Side-chain changes in a minibinder against a Corynebacterium YbjN domain protein

The target was a YbjN domain-containing protein from Corynebacterium, possibly just one domain of it. The binding site combined a helix bearing both hydrophobic and polar side chains, the loop after it, and neighboring strands.

Target sequence: MSEEPTLYPDTPIEDVTLERIGEIFDSEKLEYRVEEQTVGEGETVKILRTGFSNIAIALQVRDDVLVADSVWRGNAPASEGPQLLMVLNKWNQQHFAPTLRFFESSENNLAVSGVREINISHGLSRNQIGAFVMSTLDSMLQSMAFVEEHYPQLVTWEEHNHD

The starting minibinder, 82 residues long: SPKFSEEEVLETFEEVARYLLKKYGLSEELLEEIKELFEEYMSVEDFMNREDYDPDQLRYAFYNIIENFITYLERKYRRRRR

Computed backbone of the complex, before any changes:
Amino acid sequence: MSEEPTLYPDTPIEDVTLERIGEIFDSEKLEYRVEEQTVGEGETVKILRTGFSNIAIALQVRDDVLVADSVWRGNAPASEGPQLLMVLNKWNQQHFAPTLRFFESSENNLAVSGVREINISHGLSRNQIGAFVMSTLDSMLQSMAFVEEHYPQLVTWEEHNHD
Amino acid sequence: SPKFSEEEVLETFEEVARYLLKKYGLSEELLEEIKELFEEYMSVEDFMNREDYDPDQLRYAFYNIIENFITYLERKYRRRRR
């Protein structure tokens, strides 16, 4: 019997593509989809989308950078701006990734995003891609759990989906 | 003993704030408001005691924190104009 039946040897460092990232998702049995999105002037890009009950996540390969972007599904009223700023910057003080930002989701509501990037100009091996993806998903979940711990009243989606 | 002196923390904060204001083409008058937000919402002592930081990590943390301050201030002043 093999000592490592479920572990594959690493690969050489090669260009990073959404297809190779999708292979990590497949191996981890994580659901995702790859979409094309118009980004202006008729140009399109491919985006890998995944998510959880409280967070939408997008991964994109751009030139020399792999970008992971997440958006918390909750919202804060604009009147909570000072408190939200404090919470997000407390996270940013304690953690290098993801970086938490807020933005206006509507006239009187603020949304939260988390962003992490890695330089891929020299490529990555399979295990490097896997490490980045899995640590990023975990840290993004942790970051939004941190926000929720400080603002349980801001959760606006159904929390208990037992199916 | 602290990893950084109070002077090191405050000088690094101001350096990053001035850099970002220049980068975004924003008025240096915002510097005082950025400092006020730091004093109100952050703790200089907490940064002094970040044993896991080197100086570049301190600058990176301030970069991210000050960007949120700038977003807040720009939104605040945009709303006042309306």
């Amino acid at each position: 019997m093999s000592e490592e039946p479920t572990l594959y040897p690493d690969t050489p460092i090669e260009d990073v593509t959404l297809e190779r990232i999708g292979e990590i998702f497949d191996s981890e049995k994580l659901e995702y989809r790859v979409e094309e999105q118009t980004v202006g002037e008729g140009e399109t890009v491919k985006i890998l989308r995944t998510g959880f009950s409280n967070i939408a996540i997008a991964l994109q390969v751009r030139d020399d950078v792999l970008v992971a972007d997440s958006v918390w599904r909750g919202n804060a009223p604009a009147s909570e701006g000072p408190q939200l700023l404090m919470v997000l910057n407390k996270w940013n003080q304690q953690h290098f990734a993801p970086t938490l930002r807020f933005f206006e989701s509507s006239e009187n509501n603020l949304a939260v995003s988390g962003v992490r990037e890695i330089n891929i100009s020299h490529g990555l091996s399979r295990n490097q891609i896997g490490a980045f993806v899995m640590s990023t998903l975990d840290s993004m979940l942790q970051s939004m759990a941190f926000v929720e711990e400080h603002y349980p009243q801001l959760v606006t989606w159904e929390e208990h989906n037992h199916d | 003993s602290p990893k950084f002196s109070e002077e090191e923390v405050l000088e690094t904060f101001e350096e990053v704030a001035r850099y970002l204001l220049k980068k975004y083409g924003l008025s240096e008058e915002l510097l005082e408001e950025i400092k006020e937000l730091f004093e109100e919402y952050m703790s200089v002592e907490d940064f002094m005691n970040r044993e896991d930081y080197d100086p570049d990590q301190l600058r990176y943390a301030f970069y991210n924190i000050i960007e949120n301050f700038i977003t807040y201030l720009e939104r605040k002043y945009r709303r006042r104009r309306r």

Every structure and outcome here was a computed prediction, and none was measured at the bench. Each mutant was made from, and compared with, the best design so far, called the working design.

1. Let's talk about R50K/N68Q. It was predicted to hurt binding badly. Binder Arg50 had hydrogen-bonded to the backbone of target Gln93, and binder Asn68 to target Asn89 and the Leu100 backbone. The mutant could not be placed reliably, so neither conservative-looking change could be singled out.

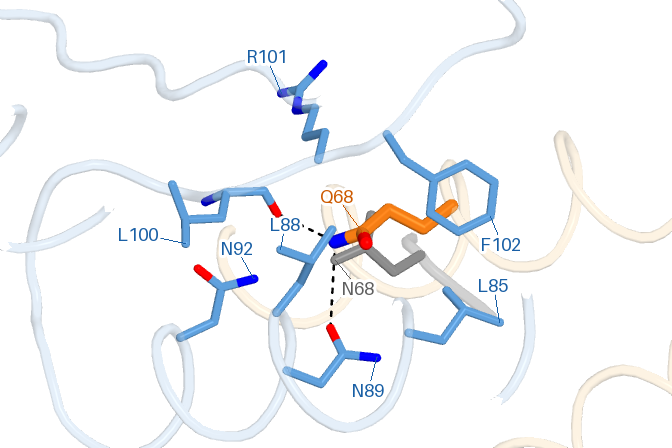
N68Q near target Asn89, Leu100 and Arg101, with the old side chain gray, the new one orange and target residues blue. Only one of the repeated predictions is pictured each time, with dashes for its possible hydrogen bonds; the text goes by what most predictions agree on, which may be fewer bonds.

2. For E74L/R75L, the modelled interface bound far better. Both changes lay in the binder's fourth helix, where position 74 made no steady target contact either way. Arg75 had rested against target Leu110, whereas Leu75 met target Phe102 and Glu104. Leucine against an aromatic ring plausibly helped, though the changes were not tested separately. This became the working design.

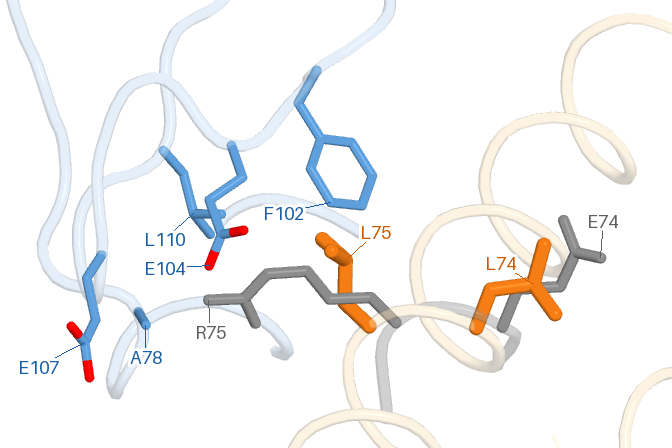
E74L/R75L with target Phe102, Glu104 and Leu110.

3. Q57R/F69R was expected to bind less avidly than the working design. Binder Arg57 kept glutamine's contact with target Phe96 and added a hydrogen bond to the His95 backbone. Binder Arg69, however, only grazed target Leu85, where phenylalanine had packed. Putting a charge beside that leucine may have outweighed the new bond.

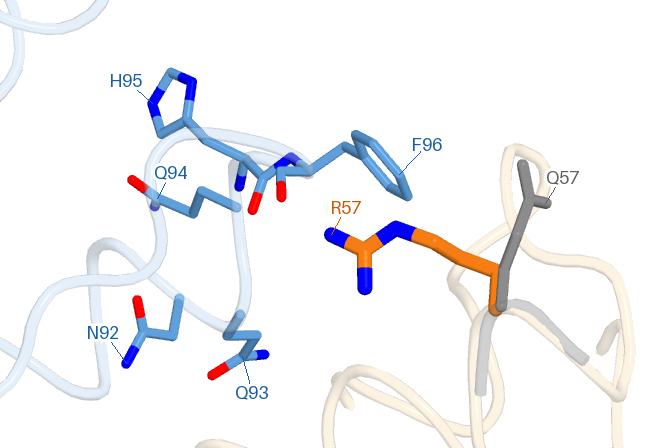
Q57R with target His95 and Phe96.

4. The binder next received Y24Q/Y41M, and the predicted outcome was an improvement. Position 24, in the first helix, had no steady target contact before or after. In the second helix, Met41 kept tyrosine's contacts with target Leu85 and Met86 and also reached Pro82. A flexible nonpolar chain may have fitted this patch better, although Y24Q could have contributed. Both changes were carried forward.

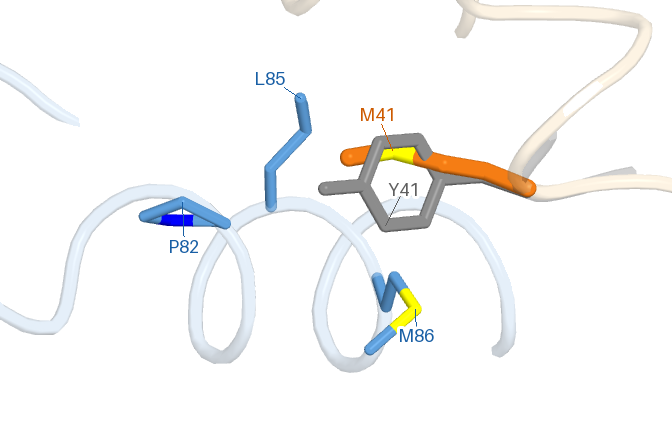
Y41M with target Pro82, Leu85 and Met86.

5. With the working design as the baseline, R78K left predicted affinity about level. Binder Lys78 formed a salt bridge to target Glu104, where arginine had no steady partner, but binder Tyr60 lost its hydrogen bond to the target's Phe96 backbone. The effects may have cancelled, and the change was not kept.

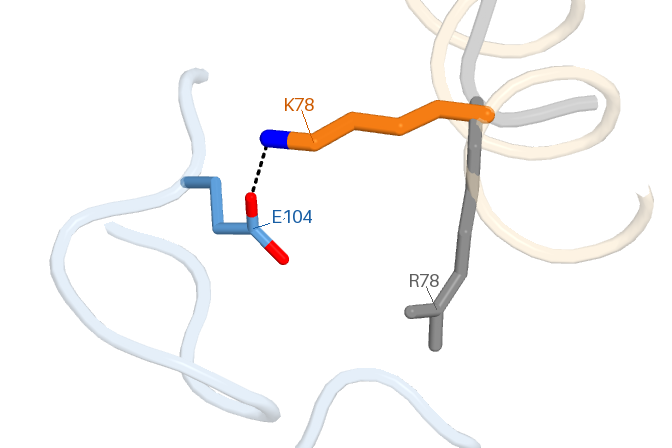
R78K with target Glu104.

6. Consider N68R/F69M, which severely hurt predicted binding. Binder Asn68 had bonded to target Asn89 and Leu100, while binder Phe69 covered target Leu85. No trustworthy bound arrangement emerged. Arginine was perhaps too long to replace asparagine, but the methionine's share remained unknown.

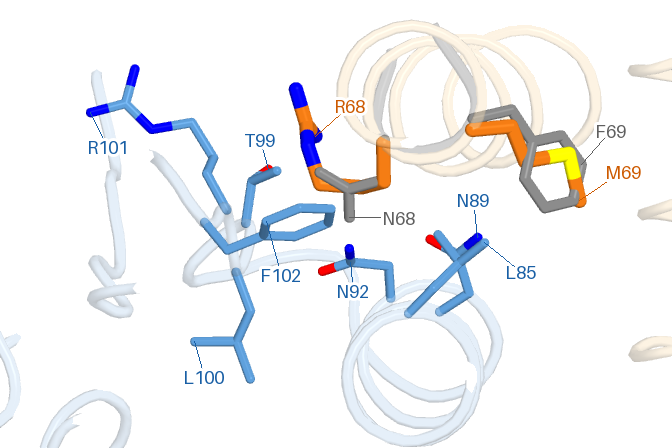
N68R/F69M with target Leu85, Asn89 and Leu100.

7. For Q57R alone, the computed interface bound better. Arg57, in the binder's fourth helix, again lay against target Phe96 and hydrogen-bonded to the His95 backbone, although binder Tyr53 lost contact with that phenylalanine. Arginine's long reach and hydrogen-bond donors probably suited this loop. In hindsight, F69R was the likely liability in mutant 3. Q57R joined the working design.

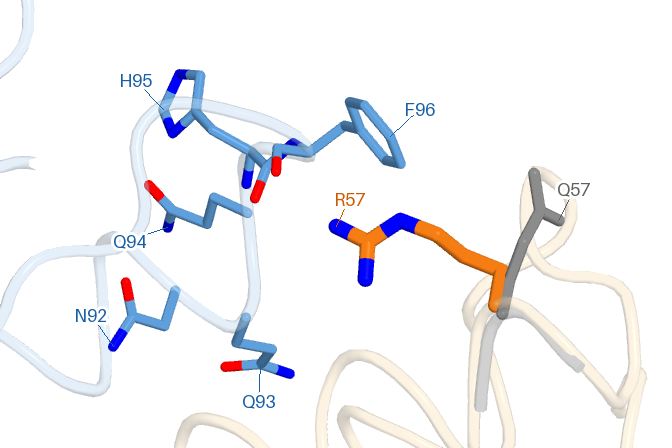
Q57R beside target Gln93, His95 and Phe96.

8. M41F/N68L was expected to bind far less avidly than the working design. Binder Phe41 lost methionine's contact with target Pro82. Binder Leu68 touched target Leu85, Leu88, Asn89, Arg101 and Phe102, but could not make asparagine's hydrogen bonds. The bonds from binder Asn64 to target Arg101 and from the binder's Ile65 backbone to target Asn89 also vanished. Broader packing apparently did not repay the polar losses, though either change could have mattered.

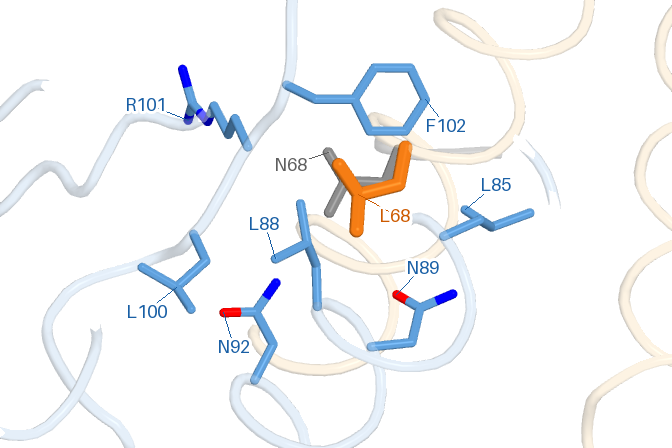
N68L with target Leu85, Leu88, Asn89, Arg101 and Phe102.

9. The next change was F69Y, and predicted binding stayed about the same. Either ring lay against target Leu85, suggesting that the added hydroxyl was tolerated. Elsewhere, binder Arg50 lost its bond to the target's Gln93 backbone. The working design kept Phe69.

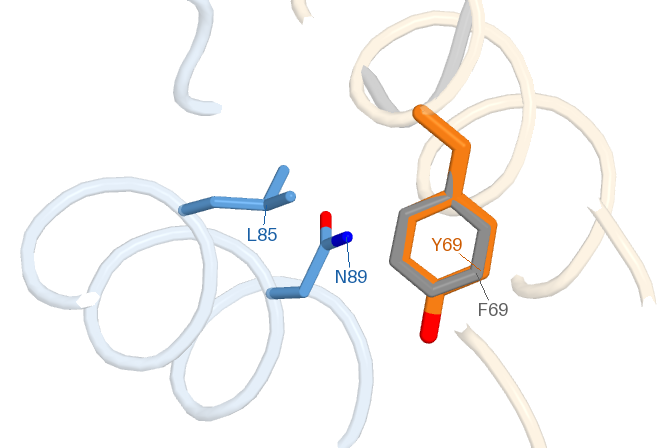
F69Y with target Leu85 and Asn89.

10. Relative to the working design, N68F sharply lowered predicted affinity. The binder no longer had a reliable placement, and here position 68 alone was responsible. Phenylalanine was bulkier and could not hydrogen-bond to target Asn89 or the Leu100 backbone. Together with the glutamine, arginine and leucine mutants, this suggested a need for both asparagine's short reach and its amide.

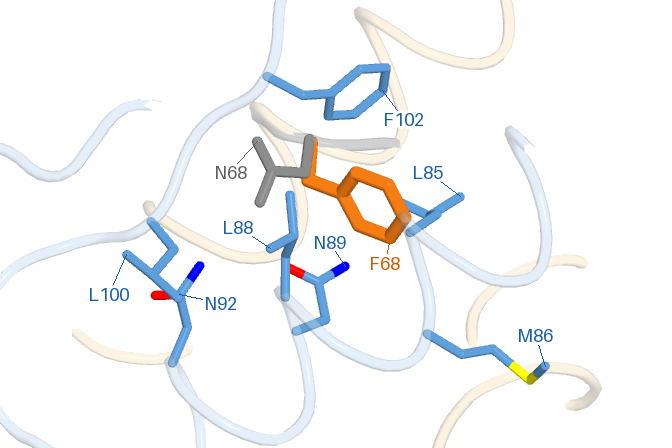
N68F laid onto the earlier design's pose, with target Asn89, Leu100 and Phe102.

11. Let's turn to M41I/F47Q. It greatly hurt modelled binding. Binder Ile41 retained target Leu85 and Met86 but missed Pro82. In the third helix, Gln47 only brushed target Gln93, which phenylalanine had leaned on. Hydrogen bonds from binder Arg57 to target His95 and binder Asn64 to target Thr99 also disappeared, so poorer packing may have loosened the wider interface.

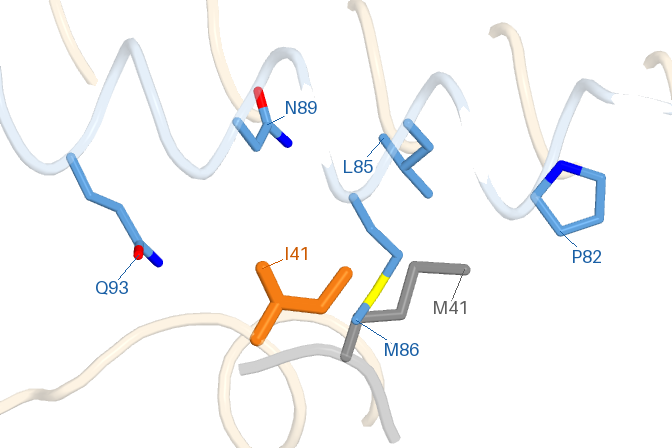
M41I with target Pro82, Leu85 and Met86.

12. For N64L/E67Q, the predicted interface bound far worse. Binder Asn64 had hydrogen-bonded to target Thr99 and Arg101, and binder Glu67 had formed a salt bridge with that arginine. Leu64 instead touched target Thr99 and Val115, Gln67 found no steady partner, and the binder shifted on the target. That polar network had probably helped set its position.

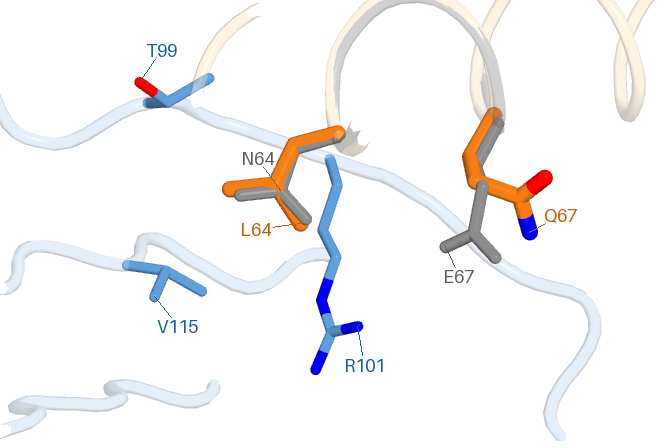
N64L/E67Q, with the old binder laid onto the new pose beside target Thr99, Arg101 and Val115.

13. N64T/T71M was expected to bind about as well as the working design. Binder Thr64 kept the packing against target Asn92 and Thr99 without asparagine's hydrogen bonds, and binder Met71 met target Phe102 as threonine had. Binder Glu67 lost its salt bridge, while binder Arg78 gained one with target Glu104. The bonds to target Arg101 thus seemed dispensable here, perhaps through compensation. Neither change was kept.

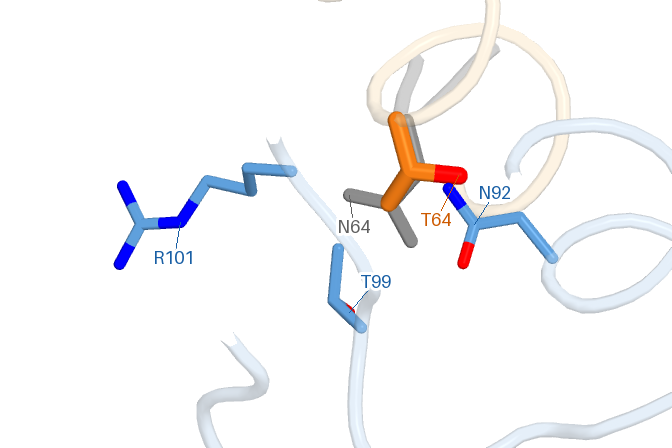
N64T with target Asn92, Thr99 and Arg101.

14. The binder then received I65Y/N68L, and predicted binding declined steeply. Binder Ile65 had nestled against target Asn89 and Gln93, one helical turn from binder Asn68. With no dependable structure for the mutant, contacts could not settle the cause. Losing Asn68 fitted the earlier pattern, and tyrosine may have added crowding.

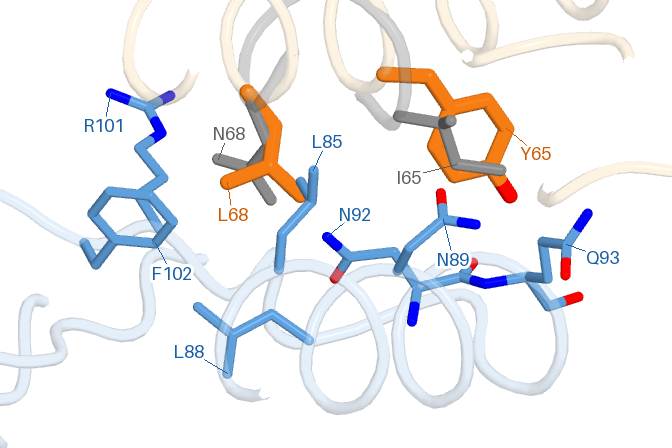
I65Y/N68L with target Leu85, Asn89 and Gln93.

15. Against the working design, F47V/R57P lowered computed affinity by a wide margin. Binder Val47 still touched target Gln93, but binder Pro57 gave up arginine's contacts with target His95 and Phe96. Binder Tyr53 and Tyr60 lost hydrogen bonds too, and new polar contacts elsewhere did not compensate. Proline may have disturbed the fourth helix, although its effect was not isolated.

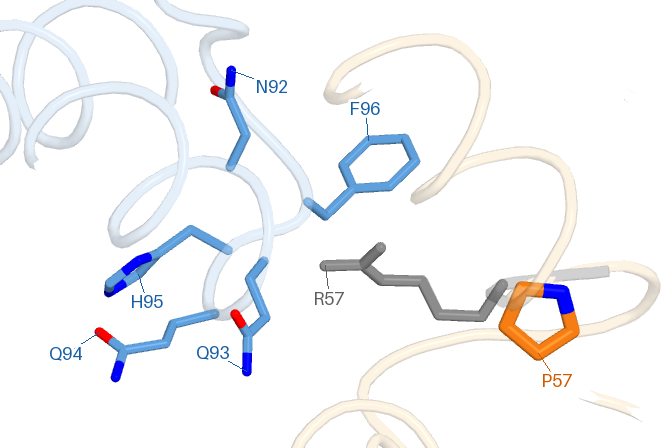
R57P with target His95 and Phe96.

16. Let's talk about F69Y/T71I. It left predicted binding essentially unchanged. Binder Tyr69 and Ile71 preserved the contacts with target Leu85 and Phe102, respectively, which may explain the tolerance. Binder Arg78 gained a salt bridge to target Glu104, while binder Arg50 and Asn64 lost bonds to target Gln93 and Arg101. The working design stayed as it was.

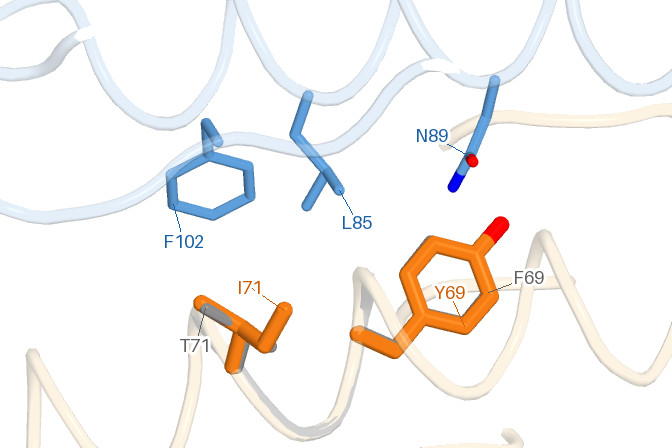
F69Y/T71I with target Leu85, Asn89 and Phe102.

The best design overall was mutant 7, carrying Y24Q/Y41M/Q57R/E74L/R75L. It had a confidently modelled interface and was predicted to bind far better than the start.

Final sequence: SPKFSEEEVLETFEEVARYLLKKQGLSEELLEEIKELFEEMMSVEDFMNREDYDPDRLRYAFYNIIENFITYLLLKYRRRRR

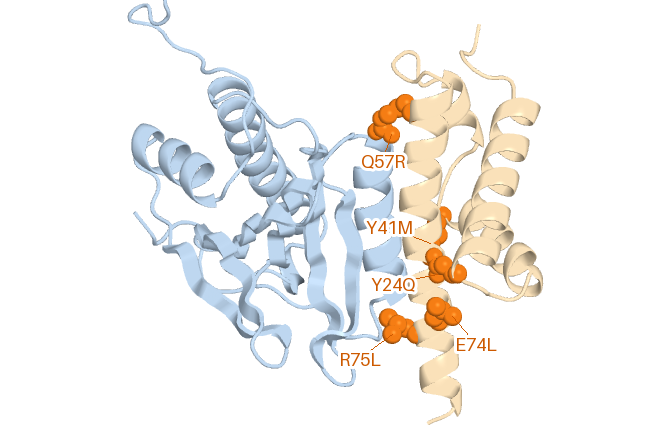
The whole final complex, with the target pale blue, the binder pale orange and side chains that differ from the start as orange spheres.

The predictions favored a binder helix with a polar center and hydrophobic packing beside it. The clearest preference was for binder Asn68, bonding to target Asn89 and the Leu100 backbone. Toward one end, binder Arg57 suited the target's His95 and Phe96 loop. Toward the other, the favored design set binder Phe69 and Tyr72 against target Leu85, and binder Leu75, introduced with Leu74, against target Phe102. From neighboring helices, binder Met41 covered target Pro82, Leu85 and Met86, and binder Phe47 supported target Gln93.

On the binder, the predictions tolerated tyrosine at 69 and, in the pairs tested, threonine at 64 and methionine or isoleucine at 71. They disfavored every mutant that replaced Asn68, along with the pairs that put a charge at 69, put proline at 57, swapped out Met41 and Phe47 together, or removed both the amide at 64 and the acid at 67.